Student: The target is a DUF4258 domain-containing protein from Clostridia, possibly just one domain of it.

Target sequence: MKLRFTAHAEKQLIERKLDKKLVGETVCNPERIIPQGQDVLIYQKVYKETGKEYLLRVAVKLSGDSHVVLTAYKTSKIKKYGGDKS

Starting nanobody: QVQLQESGGGLVQPGGSLRLSCAASGSTSTINPMGWYRQAPGKQRELVAAIAKGGRTFYADSVKGRFTISRDNAKNTVYLQMNSLKPEDTAVYYCTAIDKTDLTFYWGQGTQVTVSS

Backbone model:
Amino acid sequence: MKLRFTAHAEKQLIERKLDKKLVGETVCNPERIIPQGQDVLIYQKVYKETGKEYLLRVAVKLSGDSHVVLTAYKTSKIKKYGGDKS
Amino acid sequence: QVQLQESGGGLVQPGGSLRLSCAASGSTSTINPMGWYRQAPGKQRELVAAIAKGGRTFYADSVKGRFTISRDNAKNTVYLQMNSLKPEDTAVYYCTAIDKTDLTFYWGQGTQVTVSS
Repeated sequence: MKLRFTAHAEKQLIERKLDKKLVGETVCNPERIIPQGQDVLIYQKVYKETGKEYLLRVAVKLSGDSHVVLTAYKTSKIKKYGGDKS
Repeated sequence: QVQLQESGGGLVQPGGSLRLSCAASGSTSTINPMGWYRQAPGKQRELVAAIAKGGRTFYADSVKGRFTISRDNAKNTVYLQMNSLKPEDTAVYYCTAIDKTDLTFYWGQGTQVTVSS
């Protein structure tokens, strides 16, 4: 089953100028996976752009055997979400 | 194509231990990460543990300190050492893997773990 995106998530990626390739990289090579509620996992990884760090957070719902991206966003609040120390 | 084969499930008393194995076969060179989910009757499937090829691990809070995930990259096999088992650990345990090149998720058929006196 390939990773799918909701229509809402697709719209958010365009609005937030987030590359699906970066979302895929975060899901496959996360620095943390955080359960959120019953059926949602947050995959997250720190990235650097133009000398600044940000945390990409990707919310993925497990629906039966399907993994569906609900939303993705960048945040500078890395410590708030337990950002990776490497 | 990737196939996942679980083994090691069974019946065990509370406080006991089991070791689950999951062997990946087929086109496994791009698989990362691998992990375990579990599903108890009437409940949703939940992440138990995951491990990347580099060895970074992730655990659900309910199993931290009791379960240990490990990986043998040469054998494409992931292990879940389950210690101090409790009745609430009773579930079908599913192995999972992700192919990073096309983001395909794979599931095993599951192995039953029953913790009962």

Tutor: Every structure and outcome here is a computer prediction, not a measurement.

Student: Numbering sequentially along each chain, what does N32A do? The binder's Asn32, in CDR1, hydrogen-bonds to the target's Asn29 and to the backbone of its Cys28.

Tutor: It outperforms the starting design in silico and becomes the template, the design that further swaps build on. Ala32 gives up those bonds and only grazes Cys28. A polar group must shed water to bond with a partner, so Asn32 may have cost more than it returned.

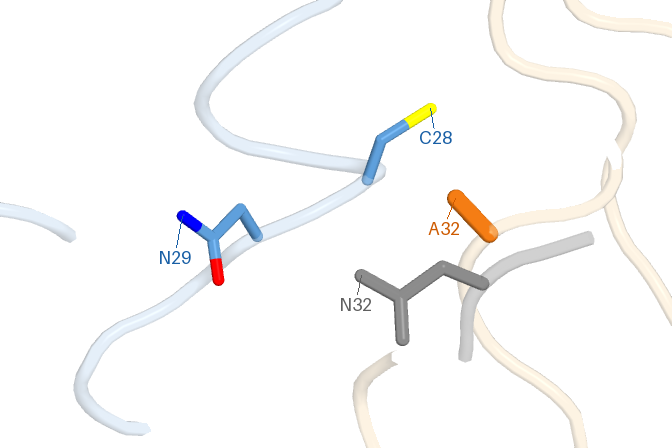
N32A beside the target's Cys28 and Asn29, with the old side chain gray, the new one orange and target residues blue. Dashes in these pictures mark polar contacts in a single prediction; some don't hold up in repeat predictions, and the text doesn't count them.

Student: What about F58N? The binder's Phe58, in CDR2, lies across the target's Pro30, Glu31, Arg32 and Ile33.

Tutor: This design is predicted to bind more tightly, so the template now carries N32A+F58N. Asn58 still rests against Arg32 and Ile33 and adds a hydrogen bond to the Ile33 backbone, while the binder's Lys100 loses its contact with the target's Cys28. The edge of this target strand probably suits a compact amide better than a ring that cannot pair with its backbone.

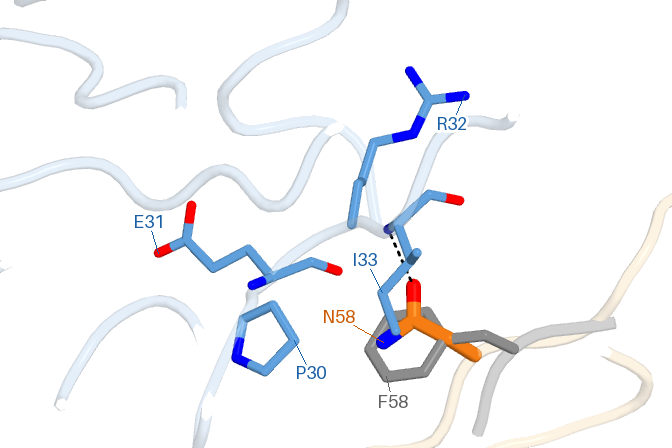
F58N with the target's Pro30, Glu31, Arg32 and Ile33.

Student: And T30N? The binder's Thr30 is in CDR1 but has no lasting contact with the target.

Tutor: Predicted binding is essentially unchanged, and the template stays. Asn30 doesn't engage the target either.

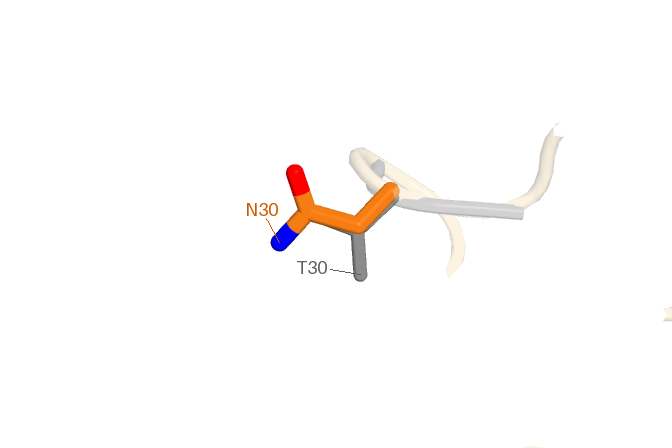
T30N, with no target residue close enough to draw.

Student: How does N58R fare? It replaces the binder's Asn58, which touches the target's Arg32 and bonds to the Ile33 backbone.

Tutor: It brings a large predicted loss, and Asn58 stays. No reliable bound arrangement emerges, so I can't describe new contacts. Arginine might be too long for the site, or its positive charge might be repelled by the target's Arg32. Size alone seems an incomplete explanation, since bulky phenylalanine could sit here.

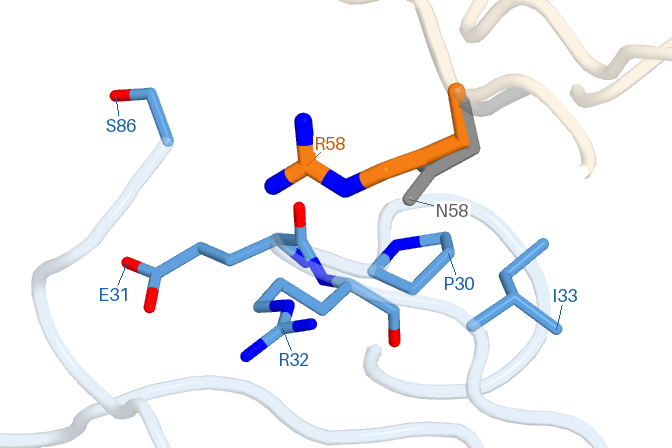
N58R laid onto the earlier design's pose, with the target's Pro30, Glu31, Arg32, Ile33 and Ser86.

Student: What happens with P33L? The binder's Pro33, in CDR1, sits against the target's Cys28.

Tutor: The swap is predicted to stabilize the complex and joins the template, now N32A+F58N+P33L. Leu33 keeps Cys28 and also reaches the target's Pro30. The binder's Ala32, Ile98 and Lys100 gain contact with Cys28 too. Leucine's longer nonpolar side chain probably fills this hydrophobic patch better and helps its neighbors settle around the cysteine.

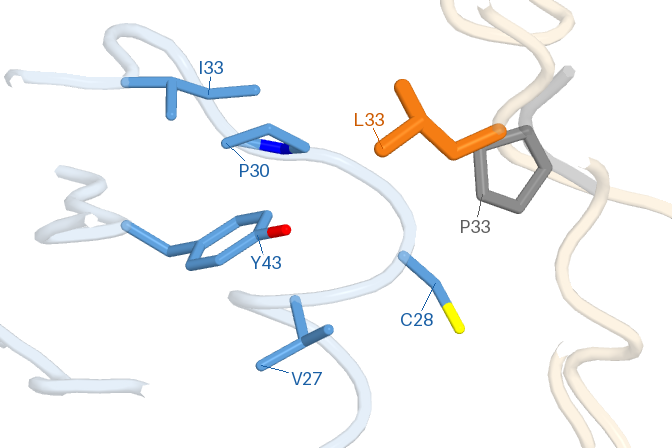
P33L with the target's Val27, Cys28, Pro30, Ile33 and Tyr43.

Student: Then what about K100S? The binder's Lys100, in CDR3, is one of those neighbors touching Cys28.

Tutor: The design performs about like the template in silico, so lysine stays. Ser100 only brushes the target's Cys28, which suggests that the lysine's contact contributes little.

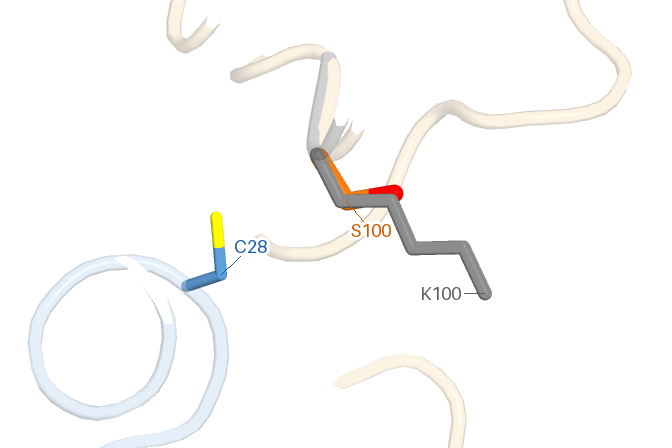
K100S beside the target's Cys28.

Student: What does D102T do? The binder's Asp102, also in CDR3, just skims the target's Lys2.

Tutor: There is no clear predicted gain or loss, and it isn't kept. Thr102 skims Lys2 in the same way, while the binder's Thr104 comes to rest against the target's Met1. Removing the negative charge costs nothing evident, so its attraction to Lys2 is probably minor.

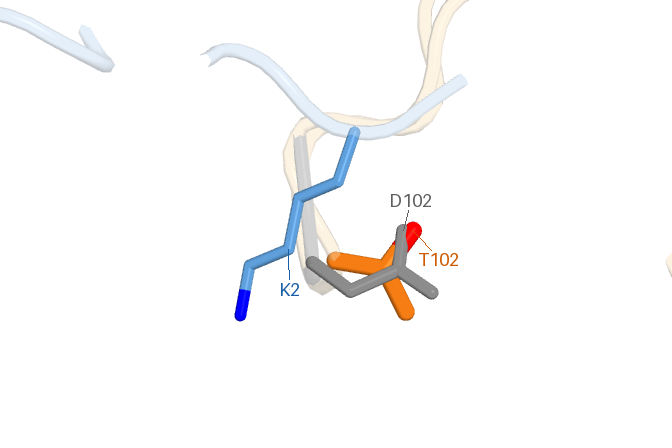
D102T beside the target's Lys2.

Student: And T57P? The binder's Thr57, in CDR2, makes no consistent target contact.

Tutor: Predicted binding holds level, and threonine stays. Pro57 also stands clear of the target. Proline restricts the backbone, but that appears to be tolerated even next to the binder's Asn58.

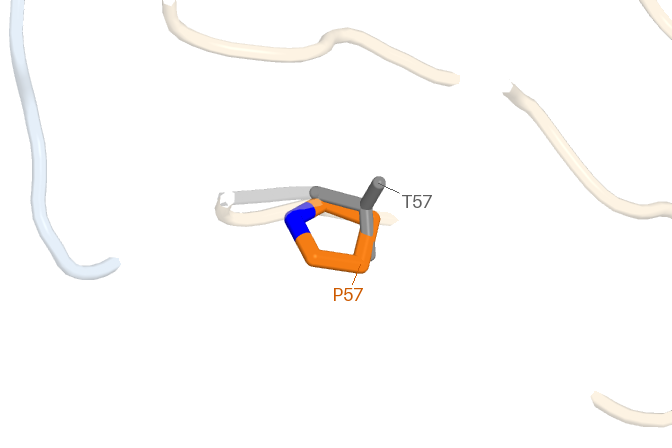
T57P, with no target residue near enough to show.

Student: What if T30N is made now, with Leu33 in the template? The binder's Thr30 is still off the target.

Tutor: Again the prediction hardly moves, and the swap is left out. Asn30 finds no partner, even with the changed loop beside it.

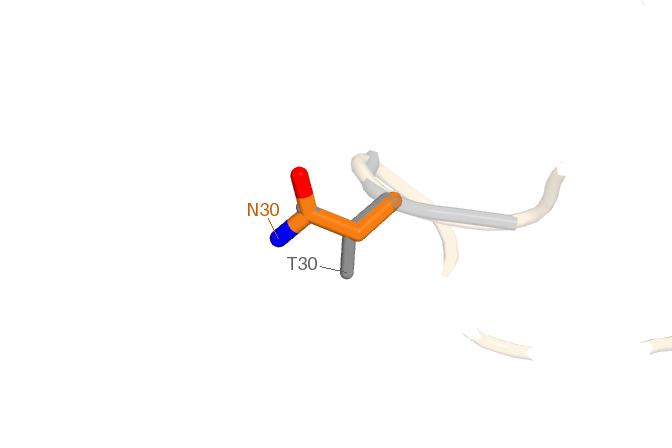
T30N in the Leu33 template, with no target residue close enough to draw.

Student: How about F105Y? The binder's Phe105, in CDR3, touches the target's Leu3, Val27 and His67, and its backbone hydrogen-bonds to that of Met1.

Tutor: It is predicted to bind about as tightly, so Phe105 remains. Tyr105 keeps the backbone bond and the Leu3 and His67 contacts, but drops Val27. The shared aromatic ring probably does most of the side chain's work, and the added hydroxyl shows no hydrogen bond to the target.

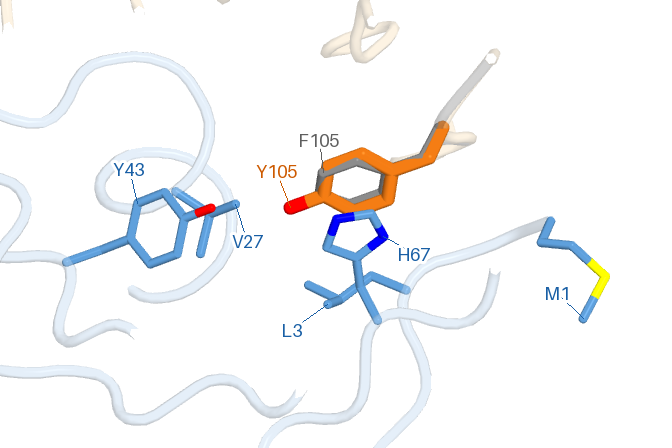
F105Y with the target's Met1, Leu3, Val27, Tyr43 and His67.

Student: What about T104V? The binder's Thr104, in CDR3, lightly touches the target's Met1 and Lys2.

Tutor: It is neutral in silico and isn't carried forward. Val104 sits more fully against Lys2. Valine has nearly threonine's shape with a methyl in place of the hydroxyl, so that hydroxyl seems dispensable.

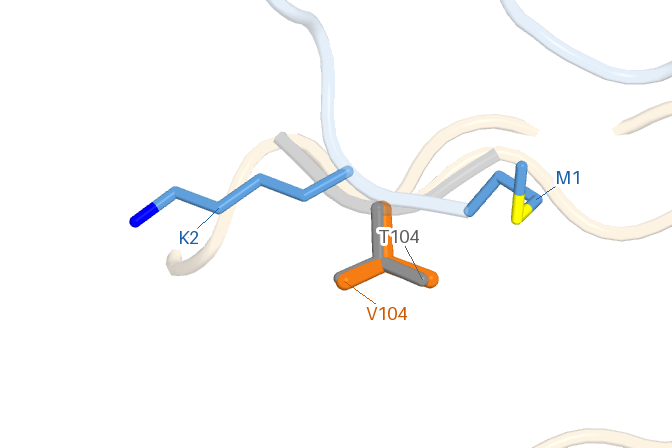
T104V beside the target's Met1 and Lys2.

Student: And R56N? The binder's Arg56, in CDR2, leans on the target's Glu31.

Tutor: The complex is predicted to be about as stable, and Arg56 stays. Asn56 instead hydrogen-bonds to the backbone of the target's Pro30 and Glu31. The new bonds may simply offset the lost side-chain contact. Asparagine reaching target backbone evidently doesn't guarantee a predicted gain like that at binder position 58.

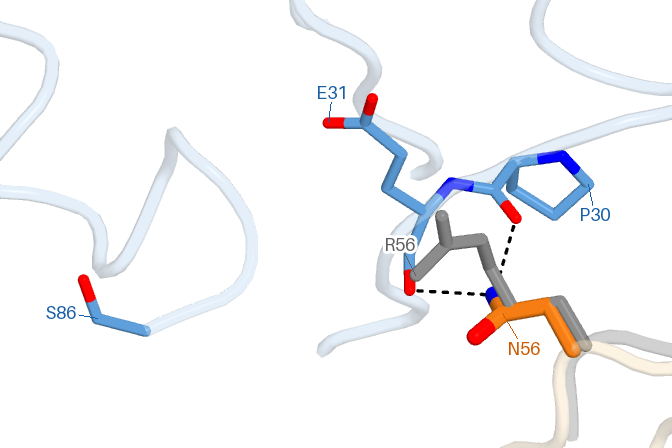
R56N with the target's Pro30, Glu31 and Ser86.

Student: What does L103F do? The binder's Leu103, in CDR3, touches the target's Leu3 and Gly24 and pairs backbone to backbone with Leu3.

Tutor: It neither outperforms nor underperforms the template in silico, so leucine stays. Phe103 keeps all of that and extends to the target's Lys21 and Cys28. There seems to be room for a ring, but the contacts don't explain why the wider reach earns nothing.

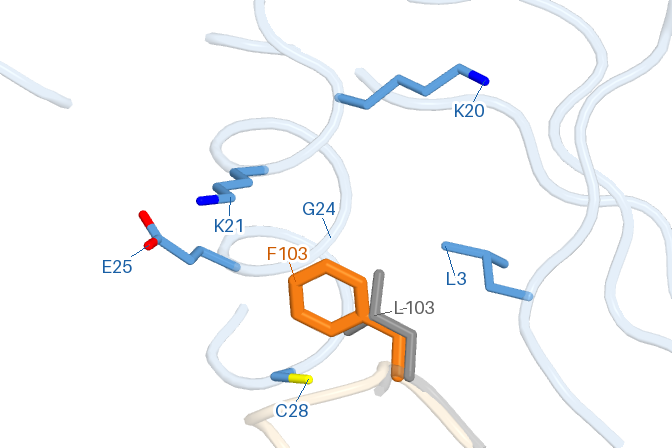
L103F with the target's Leu3, Lys20, Lys21, Gly24, Glu25 and Cys28.

Student: How does K53R go? The binder's Lys53, in CDR2, has no regular partner on the target.

Tutor: Predicted binding is much the same, and the template is unchanged. Arg53 keeps the positive charge and likewise finds no partner. The binder's Thr104 picks up contact with the target's Met1, with no obvious link to this swap.

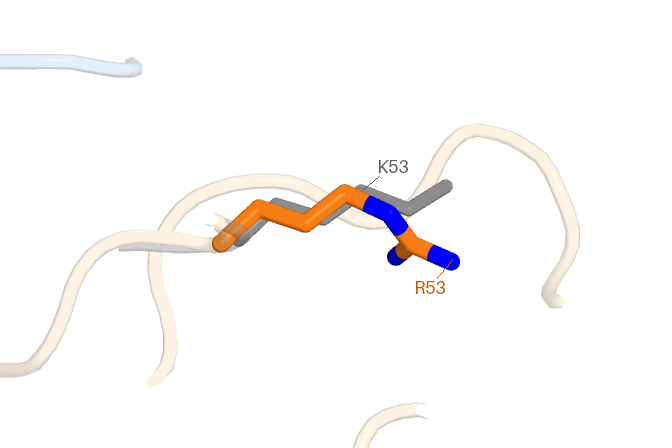
K53R, with no target residue near enough to show.

Student: And S29F? The binder's Ser29, in CDR1, doesn't hold any target contact.

Tutor: The design comes out level in silico, so serine remains. Even the much larger Phe29 fails to settle on the target, presumably leaving its ring no target surface to bury.

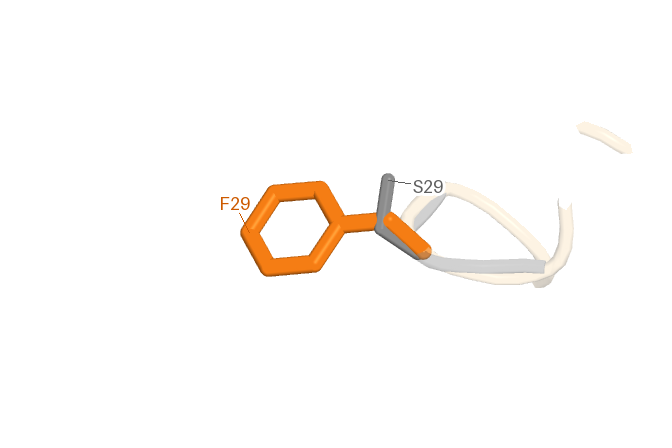
S29F, with no target residue close enough to draw.

Student: What about T104I, at the binder threonine that brushes the target's Met1 and Lys2?

Tutor: It makes no appreciable difference to predicted binding, and Thr104 stays. Ile104 lies against Lys2, as valine does. With these three branched side chains performing alike, extra nonpolar contact with this lysine appears to be worth little.

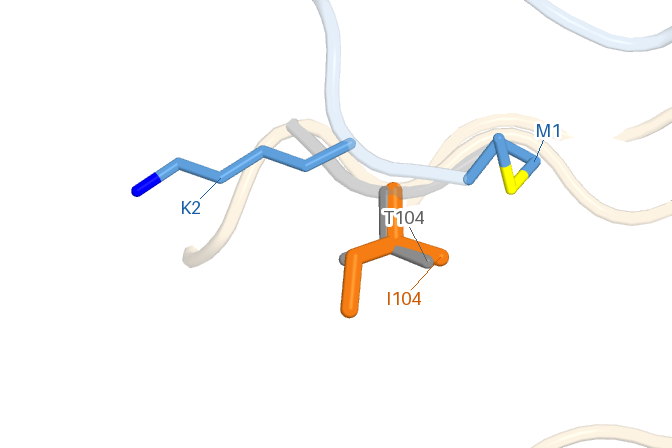
T104I beside the target's Met1 and Lys2.

Student: What happens with T101V? The binder's Thr101, in CDR3, makes no sustained contact with the target.

Tutor: The prediction is effectively flat, and the swap isn't adopted. Val101 stays off the target too, so trading the hydroxyl for a methyl probably goes unnoticed at the interface.

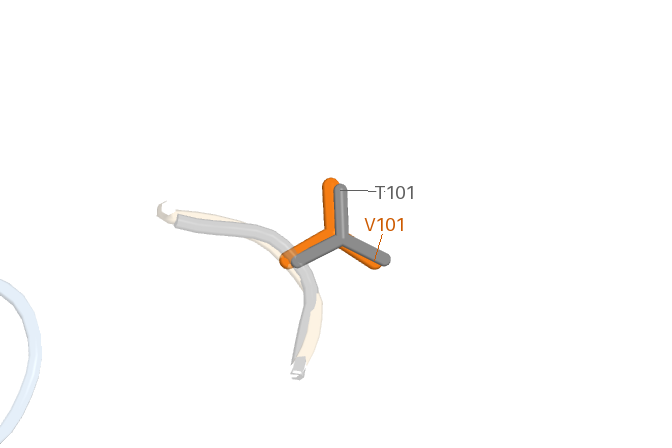
T101V, with no target residue near enough to show.

Student: And L33Y? The binder's Leu33 rests on the target's Cys28 and Pro30.

Tutor: This swap is predicted to weaken binding, so Leu33 stays. Tyr33 keeps those contacts and also touches and hydrogen-bonds to the target's Tyr43. The added contacts don't explain the loss. Perhaps the rigid ring crowds the site, or its hydroxyl is costly to bury. Leucine may be a good middle size, reaching further than proline without tyrosine's bulk.

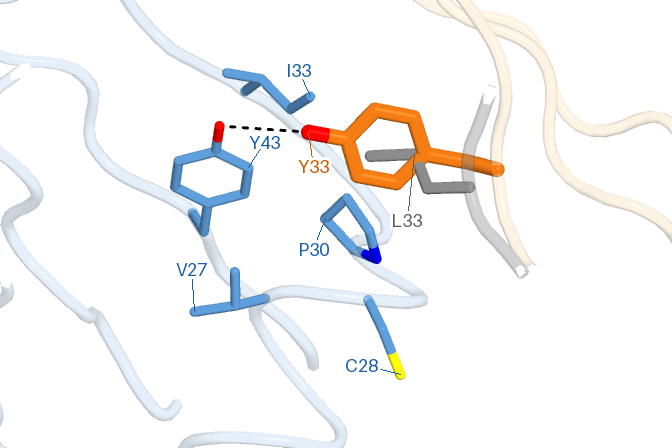
L33Y with the target's Val27, Cys28, Pro30, Ile33 and Tyr43.

Student: Which design is best overall?

Tutor: The one with N32A+F58N+P33L. It outperforms the starting nanobody in silico by a wide margin, and its interface is predicted with confidence.

Its sequence: QVQLQESGGGLVQPGGSLRLSCAASGSTSTIALMGWYRQAPGKQRELVAAIAKGGRTNYADSVKGRFTISRDNAKNTVYLQMNSLKPEDTAVYYCTAIDKTDLTFYWGQGTQVTVSS

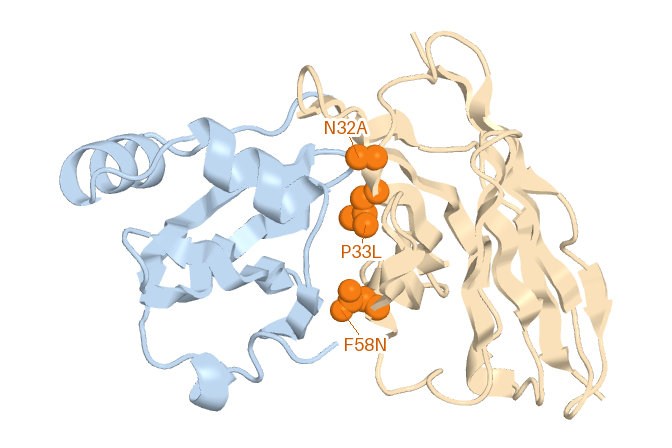
The whole final complex, with the target pale blue, the binder pale orange and the side chains that differ from the start as orange spheres.

Student: So what does this target want from a binder?

Tutor: The predictions favor a snug, nonpolar fit around the target's Cys28 and Pro30, with small alanine at binder position 32 and leucine at 33, flanked by Ile98. At binder position 58 they favor a compact, neutral hydrogen bonder: in the final design, Asn58 bonds to the backbone of the target's Glu31 and Ile33.

In CDR3, the backbones of Leu103 and Phe105 pair with the target's Leu3 and Met1. Leucine or phenylalanine serves at 103, and either aromatic tried serves at 105.

The binder's framework contributes too. Tyr37, Leu47 and Trp107 between them cover the target's Ile33, Leu41, Leu62 and His67, while Arg45 forms a salt bridge with its Asp65. These positions are never swapped, so their importance is inferred from contacts alone.

The predictions argue against arginine at binder position 58 above all, and against tyrosine at 33. They show no reward for the swaps at positions that miss the target, such as 29, 30, 53, 57 and 101. Nor do they reward added contacts as such, which help only where the side chain appears to fit its site.